Mutating an antibody Fv against a stress-response A/B barrel protein

The target is a bacterial stress-response A/B barrel domain-containing protein.

Target sequence: MVRHVVMWRLKEDAGGKGRKEYAAMLAGELEGLGGLIPGILSIQAGVDHGCPGEGFDLVLVSDFPDWDALEAYQLHPEHERVRALVAGAAASRAVVDYQIS

Starting Fv sequence: VH: QVQLVQSGAEVKKPGSSVKVSCKASGGSLEKYVVGWVRQAPGQGLEWVGSVIALLDLTNYARKFQGRVTITADKSSNIAYMELTSLRFEDTAVYYCARTTAGDGKIRRGGSGIIYVVWGQGTTVTVSS VL: QSALTQPPSASGSPGQSVTISCTGTYNDDDDENDISWYQQHAGKVPKLMIFEDSKRLSGVPDRFSGSKSGNTASLTVSGLQAEDEADYYCSSFIYEDQAVVFGGGTKLTVL

Here is the predicted structure of the unmutated complex.
């Protein structure tokens, strides 16, 4: 089993929505991939609770049967749609992928 | 099958404003990144800015900061770019463009915004 | 701000290969800056050809290939055909700025 963890620091928004608001919207889009992409064992996105200016704002934690399933997920057309939304809102990104069984 | 159709050509005086529209048909703008790219006569492509309608989030090239406003109306499926305090050097074709769902080939760790669907362009001429 | 530098022109005869370079010059020492390539025929809208340095968009002929080494990306057009005569732009996304940048463009002439 493979675990895929991604964290983003989001752009400070000058518009009507704050960083936590659009982080929650992006979390919804990320979790929605569970219903659109086959082969995901679990998918969960979280908005950071923490203090302003510290760490990251949004996390994705997802599990796959194997490395091929993770690759298929990352190649899926809906993944690219959501990836582009997050890329347009993110200031930085960190990723860790590892085997857990 | 999404198509982007832009408003017609405009002739403007220096110091005035222009608002170009970009309407999507056969697909949505809401959950995609919509960008604006211009091209002056005989010159290259220049990114102006973008909007993500879902998030009400905009990004502008530094050159245009303070003169450009990019908006999107989710219900009408129309994005807009407004450029104020027009100068002669703002004479260009203005394109809207949108991201799309992928074609099944993306590397892990890949980043960036790619514009796959393009409008036909709107010629803006700034002339006294 | 990042800048992408392209040669202003390139040329080749039908059937030959031509390579167009794209070099990052503004603090672009990051191997994670993906390069895209757009083709634009005279009087037409731009068309995405290559993304993520080397991946062809569906429908793009395999005689178009992309690569990247260090801060220089390359678009190679093999088996050059008359219809390949166009302007070619490299592009990158600058993550810290959430900005798209384009190279200055290369006019490819088929002799």

All structures and binding effects here are computed rather than measured, and may be mistaken.

The first design makes H:L55→E, H:L57→V and H:I114→W (H: and L: mark the binder's heavy and light chains, each numbered sequentially; target residues have no prefix). H:L55 rests against Y22, M25 and L26, H:L57 meets A89, and H:I114 grazes E80. The predicted effect is much weaker binding, so the starting Fv remains the incumbent, the best design so far. No reliable pose emerges, but pushing a charge into a hydrophobic patch is a plausible cost.

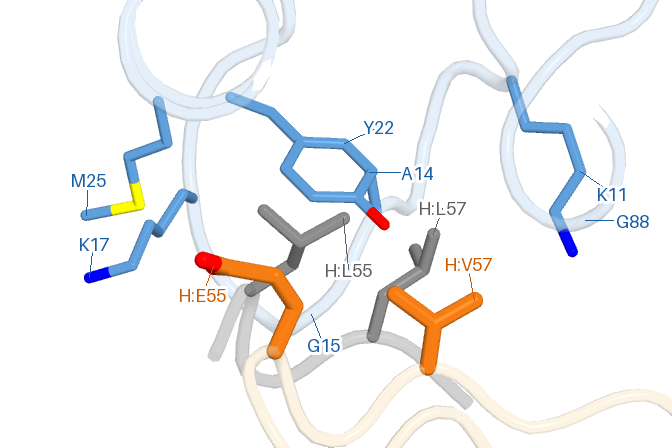
H:L55→E and H:L57→V near Y22, M25 and G88, with old side chains gray, new ones orange and target residues blue. Here and below, any dashes link polar atoms that lie close in one sampled model; the text goes by what most predictions agree on, which may be fewer bonds.

Next come H:I52→S, H:D56→E and L:Q98→F. H:I52 lies against L85 and G88, H:D56 forms a salt bridge with K17, and L:Q98 touches K11 and hydrogen-bonds to the A90 backbone. Carrying these, the Fv is predicted to bind far worse than the incumbent. It cannot be placed with confidence. Serine offers little hydrophobic surface and phenylalanine's side chain cannot make that hydrogen bond, so either could contribute.

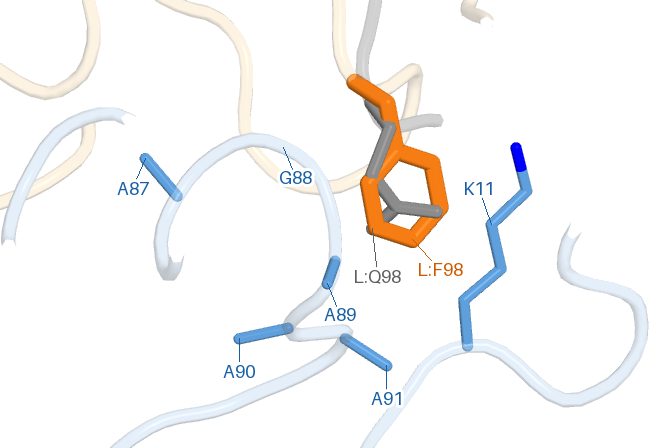
L:Q98→F near K11 and A90.

The third design pairs H:I106→M with L:Y95→L. The isoleucine contacts L75 and R83, the tyrosine A87 and A90. Predicted affinity comes out ahead, and this becomes the incumbent. H:M106 meets E80, L:L95 lies along A90, A91 and S92, and H:R107 gains contact with L75 and a salt bridge to E71. The rearrangement may outweigh H:R108 approaching the like-charged R83, though neither mutation can be credited alone.

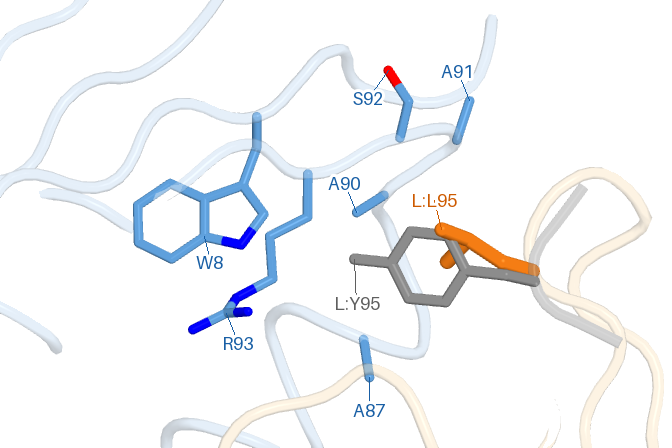
L:Y95→L near A87, A90, A91 and S92.

H:A101→F, H:G104→T and H:G109→Q all fall in CDR-H3, the third heavy-chain binding loop. H:A101 sits on P77, H:G104 brushes L75 and P77, and the H:G109 backbone hydrogen-bonds to R93. The computed change in binding is a large decrease. Both H:F101 and H:T104 contact P77, and the phenylalanine adds E80, but the R93 bond is lost. The loop may accommodate this much added bulk poorly.

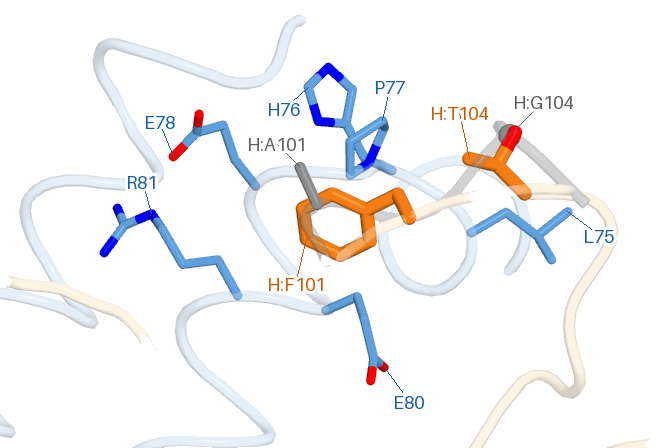
H:A101→F and H:G104→T near P77 and E80, with the old binder overlaid on the new pose.

Another design makes H:R107→K and H:R108→V. H:R107 pairs with E71 and touches L75, while H:R108 lies against E80 and R83. Built from the incumbent, the variant is predicted to be neither stronger nor weaker, and is not kept. H:K107 loses the salt bridge, while H:V108 gains a backbone hydrogen bond with L75 and removes a positive charge beside R83. These effects may cancel.

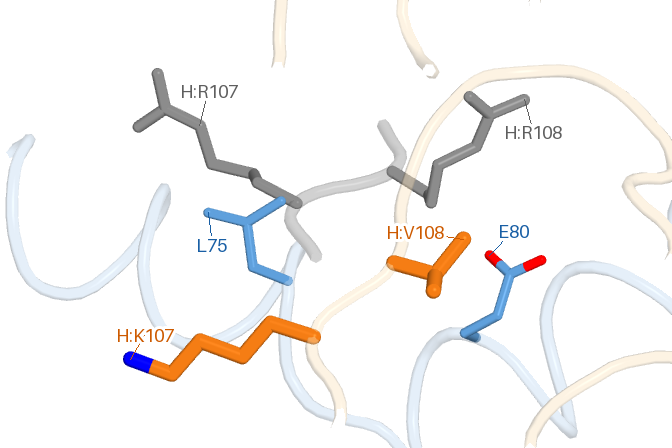
H:R107→K and H:R108→V near L75 and E80, with the old binder overlaid on the new pose.

H:Y32→Q and H:G110→D replace a tyrosine resting on R81 and a glycine whose backbone bonds to R83. Binding is expected to get much weaker. H:Q32 only skims R81 and L85, and H:D110 has no stable contact. Losing the ring's broad face against arginine, the backbone bond, or both could explain the drop.

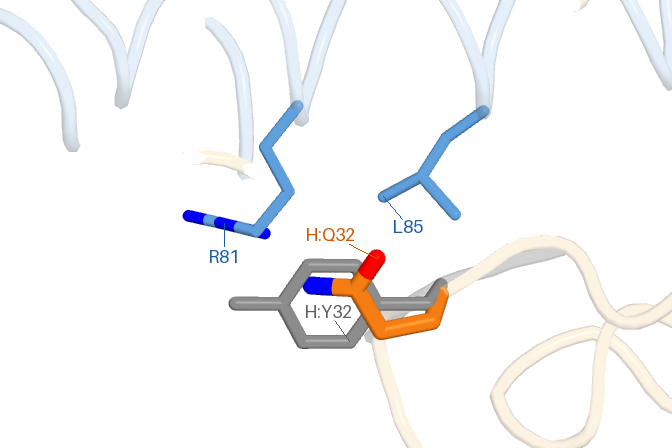
H:Y32→Q near R81 and L85.

The seventh design combines H:G104→V, at the glycine brushing L75 and P77, with H:R107→K, at the arginine paired with E71. With these, the Fv is modelled to bind like the incumbent, which stays. H:V104 reaches E80, and H:K105 takes over L75 as H:K107 disengages, suggesting that this loop can trade contacts.

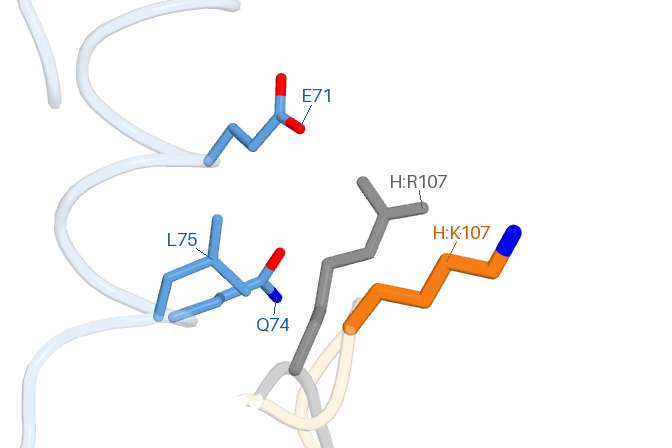
H:R107→K near E71, Q74 and L75.

H:I52→R, H:A101→I and H:G109→N alter the contacts with L85 and G88, with P77, and with R93, respectively. Predicted affinity falls far behind the incumbent's. Without a dependable pose the cause is uncertain, although a long, charged arginine seems ill suited to the nonpolar surface around L85.

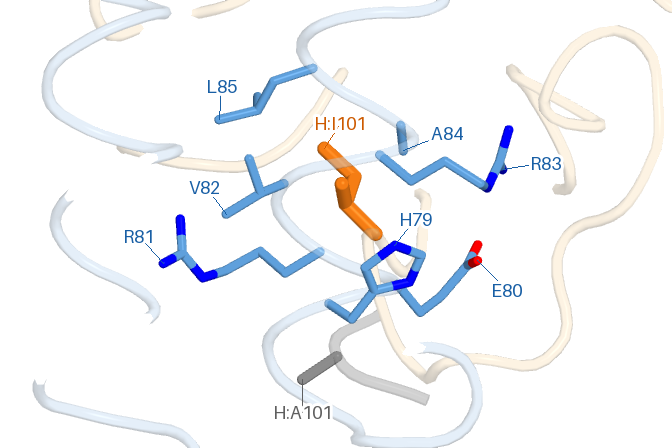
H:A101→I near E80 and R81, with the variant overlaid on the earlier design's pose.

The next design carries H:D103→K, H:G109→E and H:S111→Q. The aspartate has no lasting contact, the glycine bonds to R93, and the serine grazes R83 and A87. The predicted change is a decrease in binding. H:Q111 meets R93, but H:E109 loses the backbone bond and forms no salt bridge, while H:K105 replaces H:R107 at E71 and L75. An opposite charge near R93 is apparently not enough.

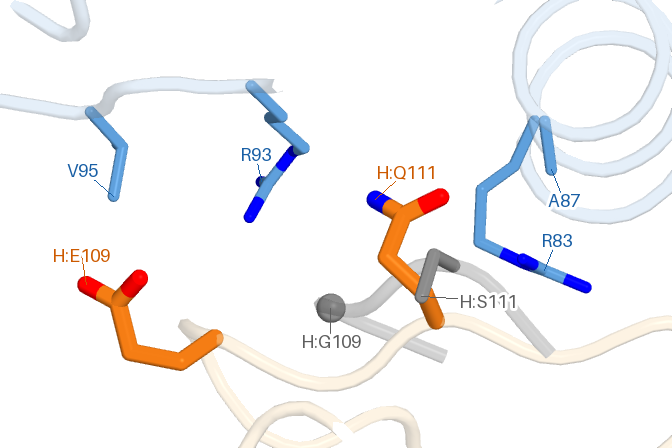
H:G109→E and H:S111→Q near R83 and R93, with the old binder overlaid on the new pose.

H:G109→A changes the same R93-bonded glycine, alongside L:F93→H, whose phenylalanine rests on A87. This variant is predicted to be the stronger binder and becomes the incumbent. Both new residues touch the target only lightly. However, the H:S111 backbone now bonds to R83, L:Q98 bonds to the A87 backbone and meets G88, and H:R108 leaves R83. The benefit therefore looks indirect, and the R93 bond dispensable.

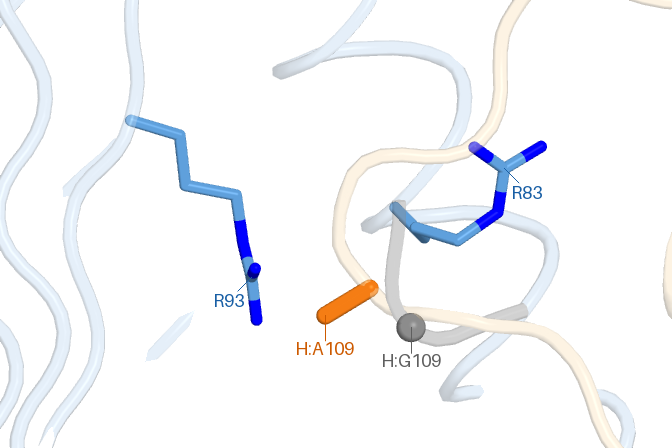
H:G109→A near R83 and R93.

H:T58→M and H:G110→W replace residues that just brush K11 and R93, respectively. The expected effect is no appreciable change in binding, and the incumbent stays. H:M58 remains peripheral, while H:W110 spreads over W8, A90 and R93. The contacts do not explain why this extra packing earns nothing.

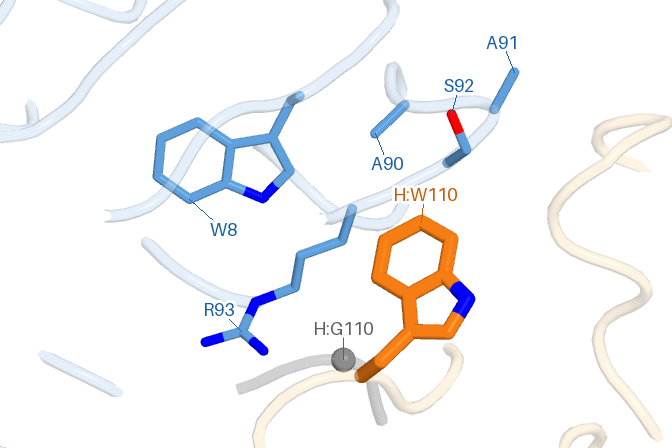
H:G110→W near W8, A90 and R93.

The twelfth design makes H:D56→T, H:M106→I and H:R107→E. In the incumbent, H:D56 contacts K17, H:M106 skims Q74 and L75, and H:R107 lies against R83 and forms a salt bridge with E80. So mutated, the Fv is expected to bind worse. All three new residues make only glancing contact, and H:A101 and H:G102 release P77. Reversing a charge near the acidic E80 is a plausible contributor.

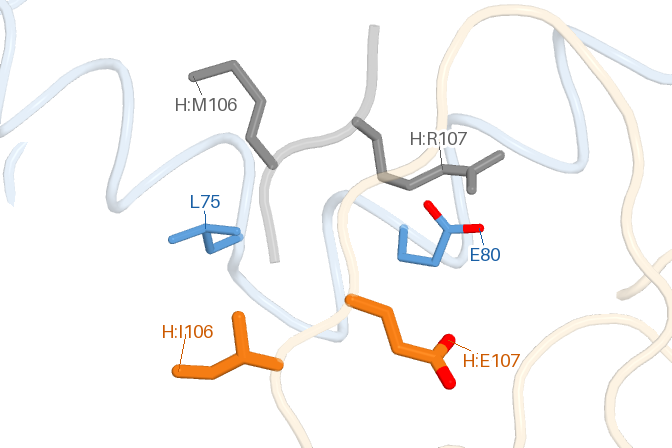
H:R107→E and H:M106→I near L75 and E80, with the old binder overlaid on the new pose.

H:Y32→I and H:I113→M change the tyrosine on R81 and an isoleucine on A87 and G88. Computed affinity comes out far behind. H:I32 still touches R81, H:M113 keeps only G88, and CDR-H3 loses backbone bonds to P77 and R83. Merely touching R81 may not replace what the ring provides, though the methionine could share the blame.

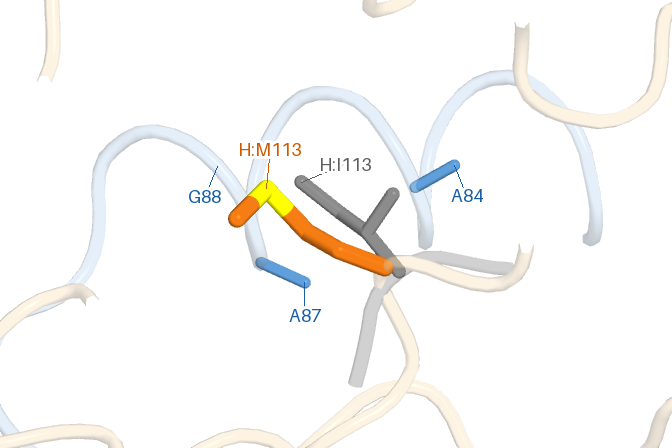
H:I113→M near A84, A87 and G88.

H:Y32→P and H:D56→N revisit the residues lying against R81 and K17. The modelled change in binding is a large decrease. H:P32 holds no steady contact, H:N56 only grazes D13 and K17, and other heavy-chain contacts with A84, L85 and G88 disappear. Proline removes the aromatic ring and may also distort the loop.

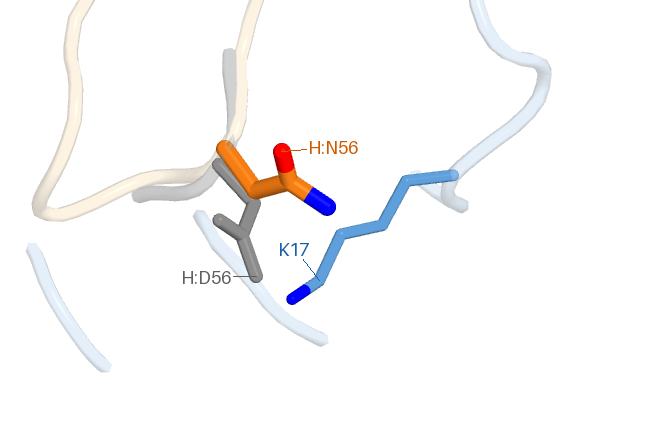
H:D56→N near K17.

Then come H:I52→G, H:M106→L and L:L95→F. H:I52 covers L85 and G88, H:M106 brushes Q74 and L75, and L:L95 now sits on A87. The variant is predicted to be much the weaker binder. No trustworthy pose results, as with the other H:I52 replacements, which suggests that this side chain helps seat the Fv.

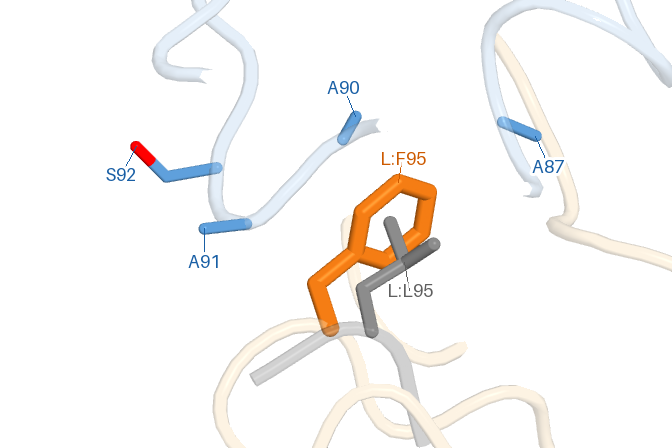
L:L95→F near A87, A90, A91 and S92.

The sixteenth design makes H:R107→K, H:A109→T and H:S111→G. H:R107 pairs with E80 beside R83, H:A109 grazes R83 and R93, and the H:S111 backbone bonds to R83. The predicted effect is stronger binding, and all three are kept. H:K107 contacts E71 and L75, H:R108 takes over the E80 salt bridge, and the H:T109 backbone bonds to R93. H:G111 makes little contact but may let the loop settle. Since H:R107→K also appears in two neutral designs, its context probably matters.

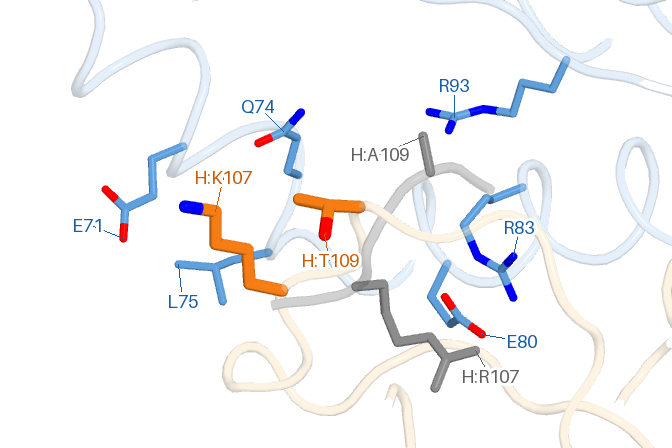
H:R107→K and H:A109→T near E71, L75, E80 and R93.

This is the best design overall, predicted to bind far better than the start, with a confidently modelled interface. It carries H:I106→M, H:R107→K, H:G109→T, H:S111→G, L:F93→H and L:Y95→L.

Final sequence: VH: QVQLVQSGAEVKKPGSSVKVSCKASGGSLEKYVVGWVRQAPGQGLEWVGSVIALLDLTNYARKFQGRVTITADKSSNIAYMELTSLRFEDTAVYYCARTTAGDGKMKRTGGGIIYVVWGQGTTVTVSS VL: QSALTQPPSASGSPGQSVTISCTGTYNDDDDENDISWYQQHAGKVPKLMIFEDSKRLSGVPDRFSGSKSGNTASLTVSGLQAEDEADYYCSSHILEDQAVVFGGGTKLTVL

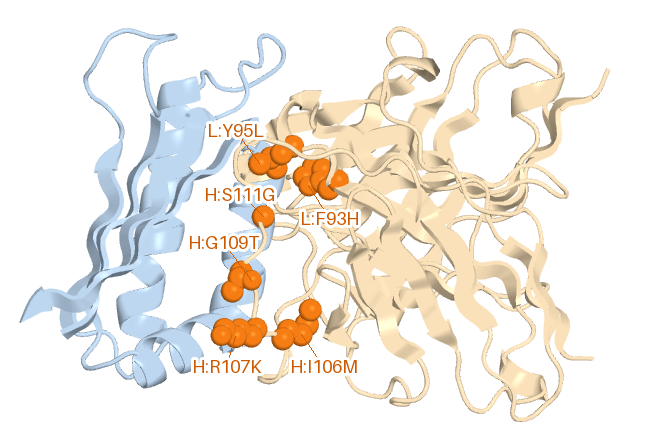
The final complex, with the target pale blue, the binder pale orange and side chains that differ from the start as orange spheres.

Because every design changes several residues, the preferences at single positions are inferences. The predictions favor keeping hydrophobic side chains against the target's helices: isoleucine at H:52 by G88, leucine at H:55 on Y22, M25 and L26, and isoleucine at H:113 on A87 and G88. They also favor tyrosine at H:32 on R81, a small alanine at H:101 on P77, leucine at L:95 by A91, and glutamine at L:98 to bond with the target backbone. Replacing H:I52 or H:Y32 is the clearest thing to avoid.

The room for predicted improvement lies mainly in CDR-H3 and CDR-L3. The favored designs keep positive residues at H:107 and H:108 near E71 and E80, with alanine or threonine at H:109. Designs with glutamate at H:107, or glutamine, asparagine or glutamate at H:109, are predicted to fare worse, and adding bulk for extra contact brings no dependable computed gain.